# Substitutions in a minibinder against UPF0102 protein CLV62_102138

The starting design was a helical, 91-residue minibinder modelled against the Bacteroidota UPF0102 protein CLV62_102138, or possibly one domain of it.

Target: MAEHNDLGKRGEDLAEDYLRKNGYRIMERNWGCEKYEIDIIASNSEFIVFVEVKTRTSDHWGNPEEAVSKTKIKRIVQAADFYLKEYDIETPARFDVIAIVINKKTQEIDHIEDAFWSPVN

Starting design: SRQIREFLKILDKYYKIVMKALKEAKDSEEEKRFVEEIKEKLFKELDEFAKKANPFIRELIKDLKEKVDHPHLLIIIQALIASLSYYLEQQ

Folding the sequences together gives this model.
Amino acid sequence: MAEHNDLGKRGEDLAEDYLRKNGYRIMERNWGCEKYEIDIIASNSEFIVFVEVKTRTSDHWGNPEEAVSKTKIKRIVQAADFYLKEYDIETPARFDVIAIVINKKTQEIDHIEDAFWSPVN
Amino acid sequence: SRQIREFLKILDKYYKIVMKALKEAKDSEEEKRFVEEIKEKLFKELDEFAKKANPFIRELIKDLKEKVDHPHLLIIIQALIASLSYYLEQQ
Repeated sequence: MAEHNDLGKRGEDLAEDYLRKNGYRIMERNWGCEKYEIDIIASNSEFIVFVEVKTRTSDHWGNPEEAVSKTKIKRIVQAADFYLKEYDIETPARFDVIAIVINKKTQEIDHIEDAFWSPVN
Repeated sequence: SRQIREFLKILDKYYKIVMKALKEAKDSEEEKRFVEEIKEKLFKELDEFAKKANPFIRELIKDLKEKVDHPHLLIIIQALIASLSYYLEQQ
């Protein structure tokens, strides 16, 4: 079913709008060198921010697959390192999660700043 | 390295407890109640561990306690476990 992919795309659009309203400039969407690994790359006056967007339809926390896995963190960190070097960016990096609930009753957006970190930085 | 592994054991224990509680909860009210009870126990155990922890782990505990809330407890715990596990692999 394409419904799951549509939900993720809606979540990313909402996350972008949220970030713009909160003073971030959007630099990239769905970015990666060989395979995209980073949902949103944004910046503000202090940080360049690599954002993972997690979207679901239930306000229940019953699905552990919605968590950010070690494998996913590794991929995001590697892609971020490449981006920083490719564009010669010296701005401090931050890794965020934006968690979104979308259903018929609610649309909730929670921005978890500095949700994970790179062991090499 | 020894203290990071001990910290991971605490985090993994509570990750499993939260997972079980979320699967057993009947509705969002019960989920909130279970998560708050688990959070209180987690913080108490982390406070005990922090007494002997190095500055790096103490800062991680402080950050965890500031970020943890009902809808995000599982995500935050999992992200920290994943980050620390990856850190240990690079040592």

Binder helix 4 supplied most contacts, lying across target A67, K70, I73, I112 and W117. Helix 3 also met target W117 and D114, while helices 1 and 2 faced the target loop around W61.

All structures and outcomes were computed, and none was confirmed by experiment. Each trial modified the best design so far, termed the template, and was compared with it.

## Around the target's W61 loop

Trial 1 introduced H70W in binder helix 3, where the histidine had no stable target contact. Predicted binding was essentially unchanged, and the template was retained. The variant could not be placed with confidence, so the role of the tryptophan remained unknown.

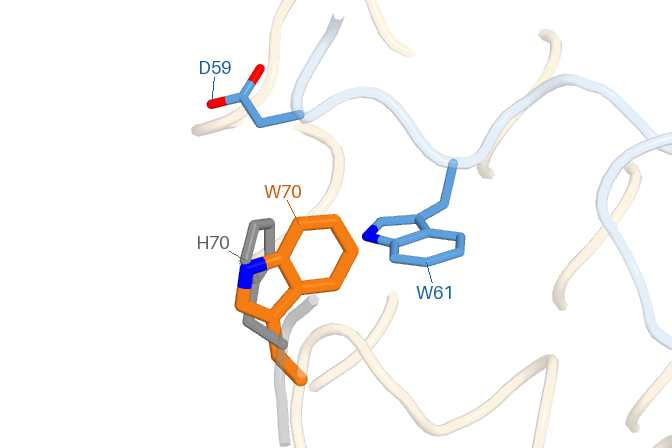
H70W near target D59 and W61, with the old side chain in gray, the new one in orange and target residues in blue. The close-ups each come from a single predicted structure, whose polar contacts are dashed; the discussion ignores those that don't recur across predictions.

Trial 2 combined Y15K and L22M in helix 1. Y15 had grazed target P64, and L22 had rested on target W61 and G62. The variant was superior by the score and became the template. K15 made no persistent contact, M22 kept only G62, and binder E31 lost its hydrogen bond to target H60. These thinner contacts did not explain the gain.

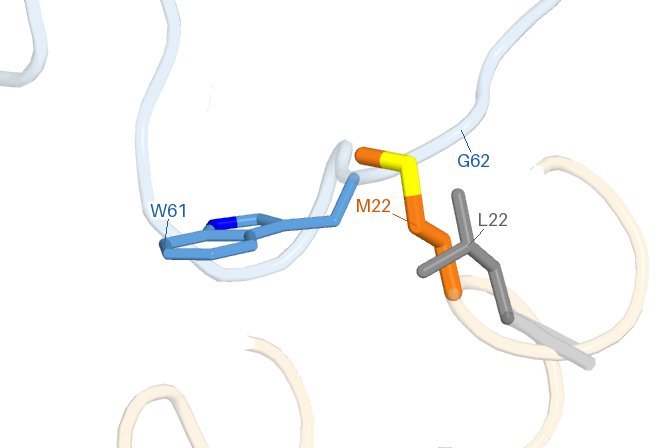
L22M beside target W61 and G62.

## The middle of helix 4

Trial 3 paired A82N with S83A. A82 had lain against target K70 and I73, while S83 had touched target W117 and hydrogen-bonded to its backbone. Predicted binding was greatly reduced, and both substitutions were discarded. No reliable pose emerged. Alanine lacks the hydroxyl needed for the serine's bond, a possible cause that this pair could not isolate.

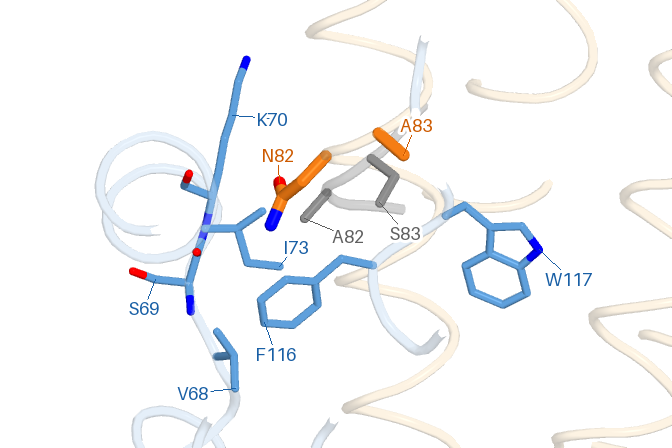
A82N and S83A with target V68 to K70, I73, F116 and W117.

In trial 4, A82N was accompanied by L73T, at a loop position without steady target contact. This design was predicted to bind more tightly and replaced the template. N82 hydrogen-bonded to the backbone of target V68 and lay against S69 and K70, whereas T73 still made no lasting contact. An amide suits exposed backbone, which may have helped. Since asparagine was tolerated here, S83A became the likelier cause of the preceding loss.

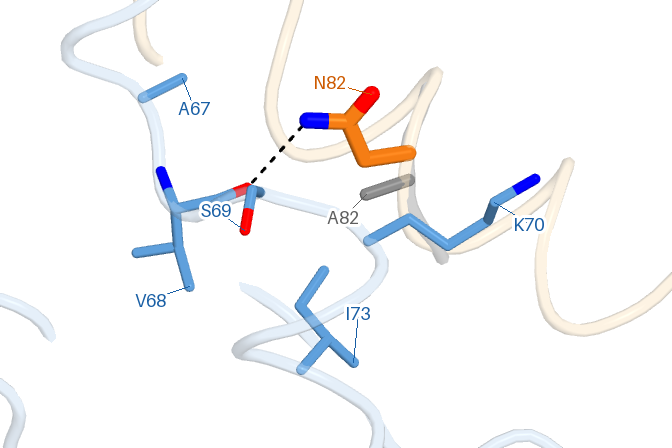
A82N facing target A67 to K70 and I73.

Trial 5 tested A79S and Y86H. A79 had brushed target A67, I73 and A115, and Y86 had covered target K70, I73, K74 and P119. The pair was inferior by the score and was dropped. S79 remained in light contact, and H86 gained S118 but lost K70 and P119. The smaller ring may have covered this patch less well, or serine may have suited its nonpolar neighbors poorly.

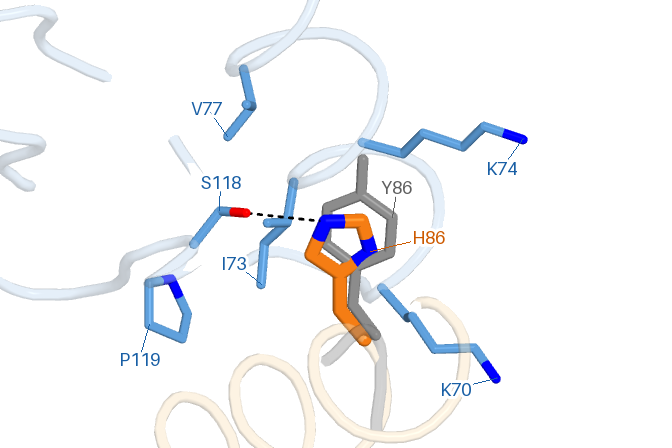
Y86H with target K70, I73, K74, S118 and P119.

## Along helix 4 and its neighbors

Trial 6 made I75H and L84V, where I75 had contacted target W61, E66 and A67, and L84 had leaned on target W117. The variant was predicted to bind far more weakly and was not kept. Its placement was too uncertain to assign contacts. A polar ring at 75 could have disrupted packing, as could a shorter, less helix-favoring side chain at 84.

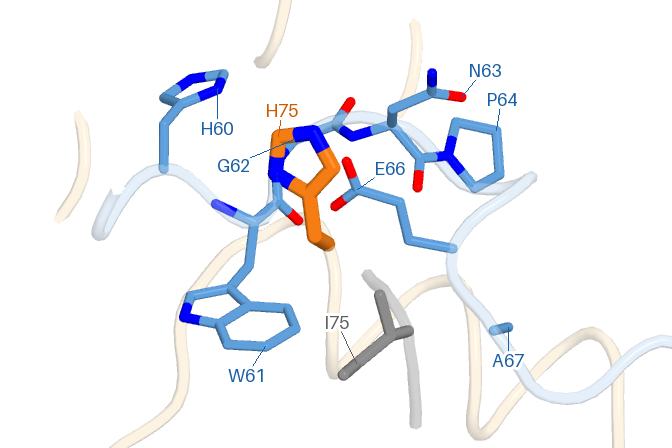
I75H, laid onto the template's pose, near target W61, E66 and A67.

Trial 7 joined H72I to N82E. H72, in the loop before helix 4, had touched target W61, D110 and I112 and hydrogen-bonded to D110; N82 had bonded to the target V68 backbone. Predicted binding was reduced, so the template stood. I72 lost the hydrogen bond and W61, and E82 bonded to the backbone of K70 instead of V68. Neither isoleucine nor a charged glutamate side chain can donate a hydrogen bond, so either might have been responsible.

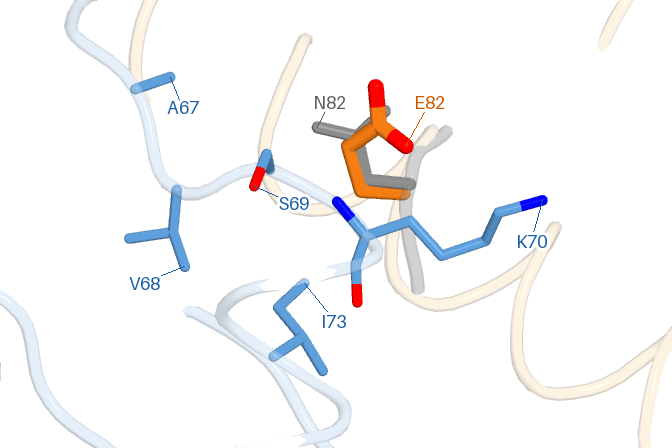
N82E beside target V68, S69, K70 and I73.

Trial 8 comprised L74V and S83T. L74 had spanned target G62, N63 and P64, and S83 had sat against target W117. By the score the variant was inferior, and it was set aside. V74 no longer reached N63, while T83 still met W117. Both new residues branch at the β-carbon, which may have suited the helix less well.

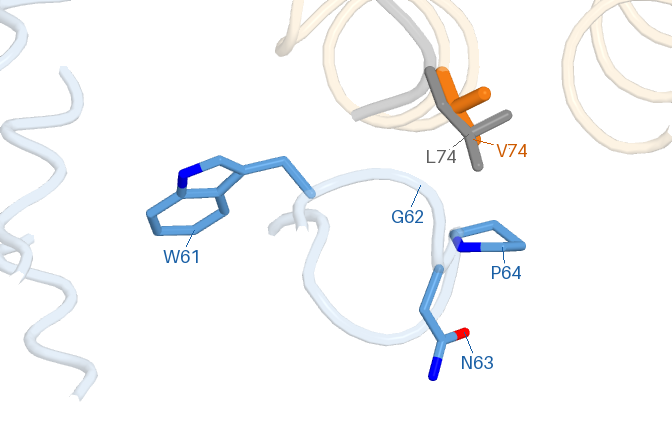
L74V along target W61 to P64.

Trial 9 combined the reversion M22L with E89D. M22 had contacted target G62, and E89 had formed a salt bridge with target K70. Predicted binding stayed about level, leaving the template in place. L22 only skimmed G62, D89 preserved the bridge, and binder S85 gained a hydrogen bond to K70. Either acid appeared adequate at this position.

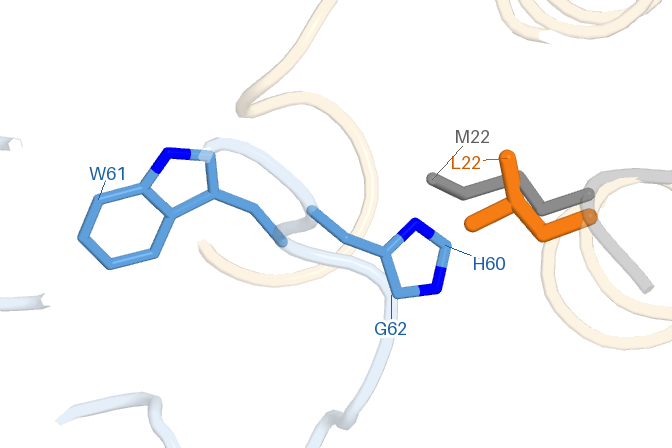
M22L near target H60, W61 and G62.

Trial 10 applied M22I and I75V to residues that had touched target G62 and target W61, E66 and A67, respectively. The design was predicted to bind more weakly and was not adopted. I22 scarcely reached G62, and V75 lost W61. Because L22 had been similarly distant without a net penalty, the shortening at 75 seemed the likelier cause.

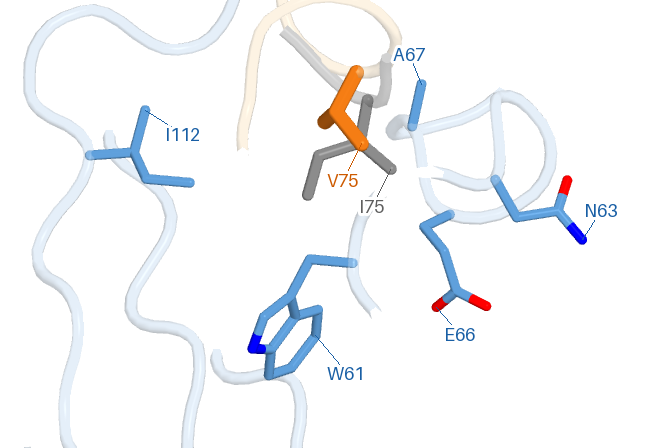
I75V with target W61, E66 and A67.

## The loop before helix 4 and the target's strands

Trial 11 introduced P71A alone, at a proline that had rested on target W61. Predicted binding was greatly improved, and the variant became the template. The pose shifted, leaving A71 in faint contact with target D110. Binder K67 gained a salt bridge to target D114 and contact with W117, which binder F56 and L60 relinquished, and binder M19 reached target A67. Removing the rigid proline ring probably let the loop, and with it the binder, settle differently.

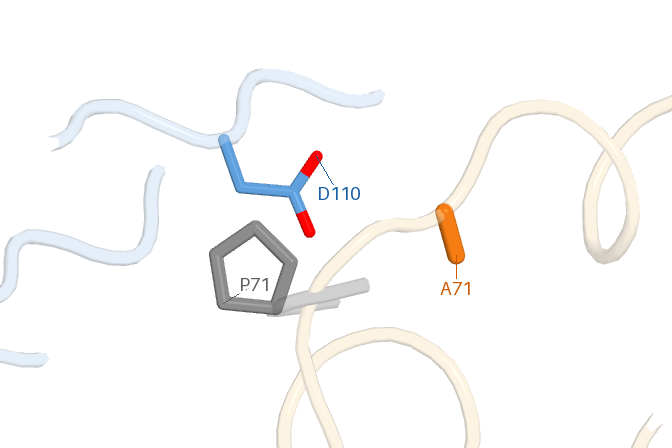
P71A near target D110, with the old binder laid onto the new pose.

Trial 12 brought together H72K and N82Q. H72 now lay against target D110, bonding through its own backbone, and N82 bonded to the target V68 backbone. The variant was superior by the score and was carried forward as the template. K72 preserved the contacts with D110, while Q82 kept the V68 bond and added packing against S69, K70 and I73. The longer amide plausibly filled the site better, although a positive charge near D110 may also have contributed.

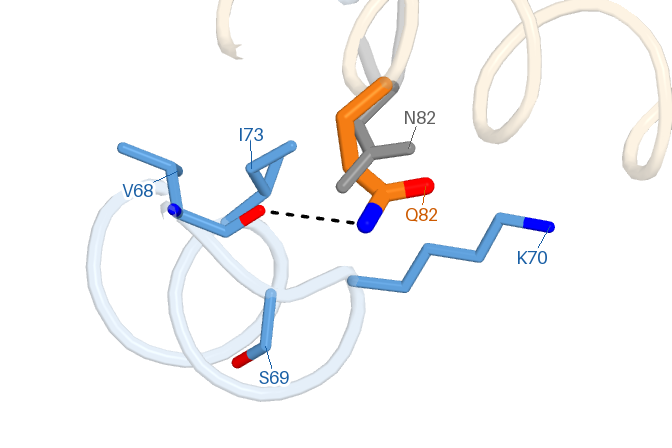
N82Q against target V68, S69, K70 and I73.

Trial 13 made I76Q, at a helix 4 residue nestled among target V97, A99, D110 and I112. Predicted binding fell steeply, and the substitution was rejected. Q76 retained only I112, the pose moved, and binder E31 lost a salt bridge to target R56. This largely hydrophobic strand surface probably could not satisfy a polar amide.

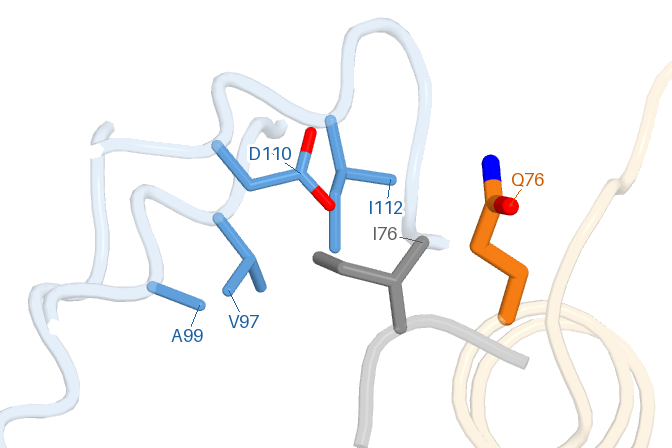
I76Q over target V97, A99, D110 and I112.

## Contacts with the target's D114 and V68 loops

Trial 14 paired K23S with K67M. K23 had just reached target G62, whereas K67 had packed against target I112 and W117 and held D114 by a salt bridge and a bond to its backbone. The variant was far inferior by the score and was discarded. In a different pose, S23 had no stable contact and M67 touched I73 and W117. Methionine can mimic the lysine's hydrocarbon stem but not its charge, making the lost D114 bonds the likelier explanation.

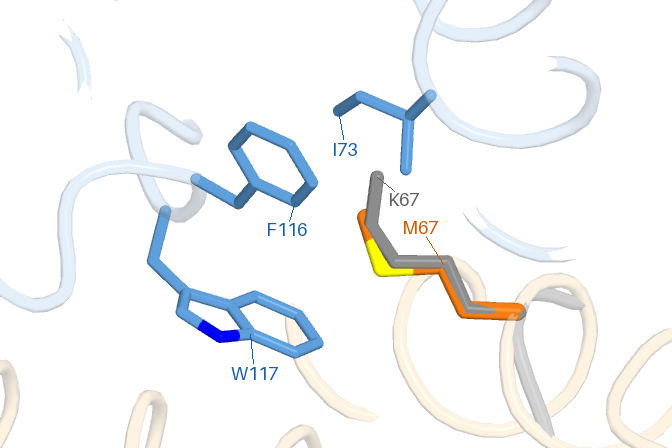
K67M with target I73, F116 and W117, the old binder laid onto the new pose.

Trial 15 tested Q78L, where the glutamine had touched target A67 and V68 and hydrogen-bonded to the V68 backbone. Predicted binding was reduced, and the template was unchanged. L78 contacted P64 and A67, and helix 1 also reached P64, but the bonds to V68 from both binder positions 78 and 82 disappeared. Added nonpolar contact apparently could not replace them.

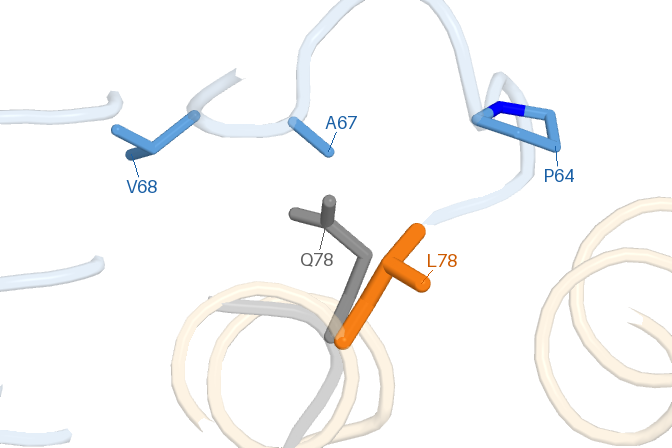
Q78L beside target P64, A67 and V68.

Trial 16 combined I75E and Q82E. I75 had by then come to rest on target K54, and Q82 bonded to the target V68 backbone. The design was predicted to bind more weakly and was not retained. E75 formed a salt bridge with target R56, while E82 again bonded to the backbone of K70 instead of V68. The recurrence suggested that the amide at 82 mattered, although glutamate was never tested alone.

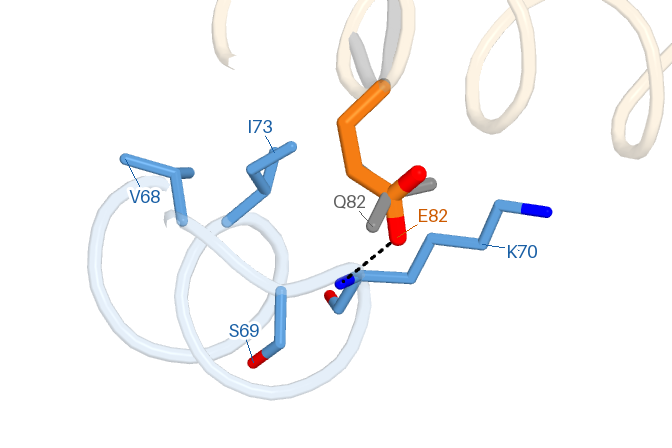
Q82E with target V68, S69, K70 and I73.

## The resulting interface

The best design came from trial 12 and carried Y15K, L22M, P71A, H72K, L73T and A82Q. It was predicted to bind far more tightly than the starting design, with a confidently modelled interface.

Final design: SRQIREFLKILDKYKKIVMKAMKEAKDSEEEKRFVEEIKEKLFKELDEFAKKANPFIRELIKDLKEKVDHAKTLIIIQALIQSLSYYLEQQ

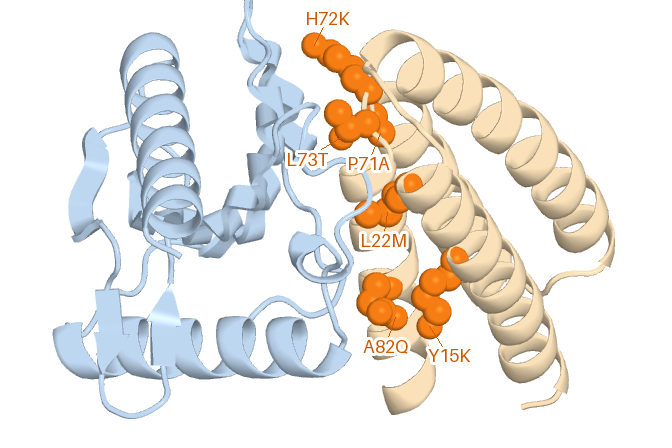
The final complex, with the target in pale blue, the binder in pale orange and side chains that differ from the start as orange spheres.

The predictions favored a hydrophobic center bordered by specific polar contacts. Single substitutions supported alanine over proline at binder position 71, nonpolar I76 on target V97, A99 and I112, and Q78 bonded to the target V68 backbone. Paired substitutions suggested an amide at 82 for that same backbone, lysine at 67 for target D114, serine at 83 for the backbone of target A115 and W117, and isoleucine at 75.

In the final model, binder L64, L80, L84 and Y87 surrounded target W117, K72 and T73 bonded to target D110, and Y86 covered target K70, I73 and K74. Position 89 paired with target K70 as either acid. The predictions argued against a polar residue at 76 and the loss of the amide at 78 and, less directly, against an acid at 82, removal of the charge at 67, and smaller side chains at 74, 75, 84 and 86.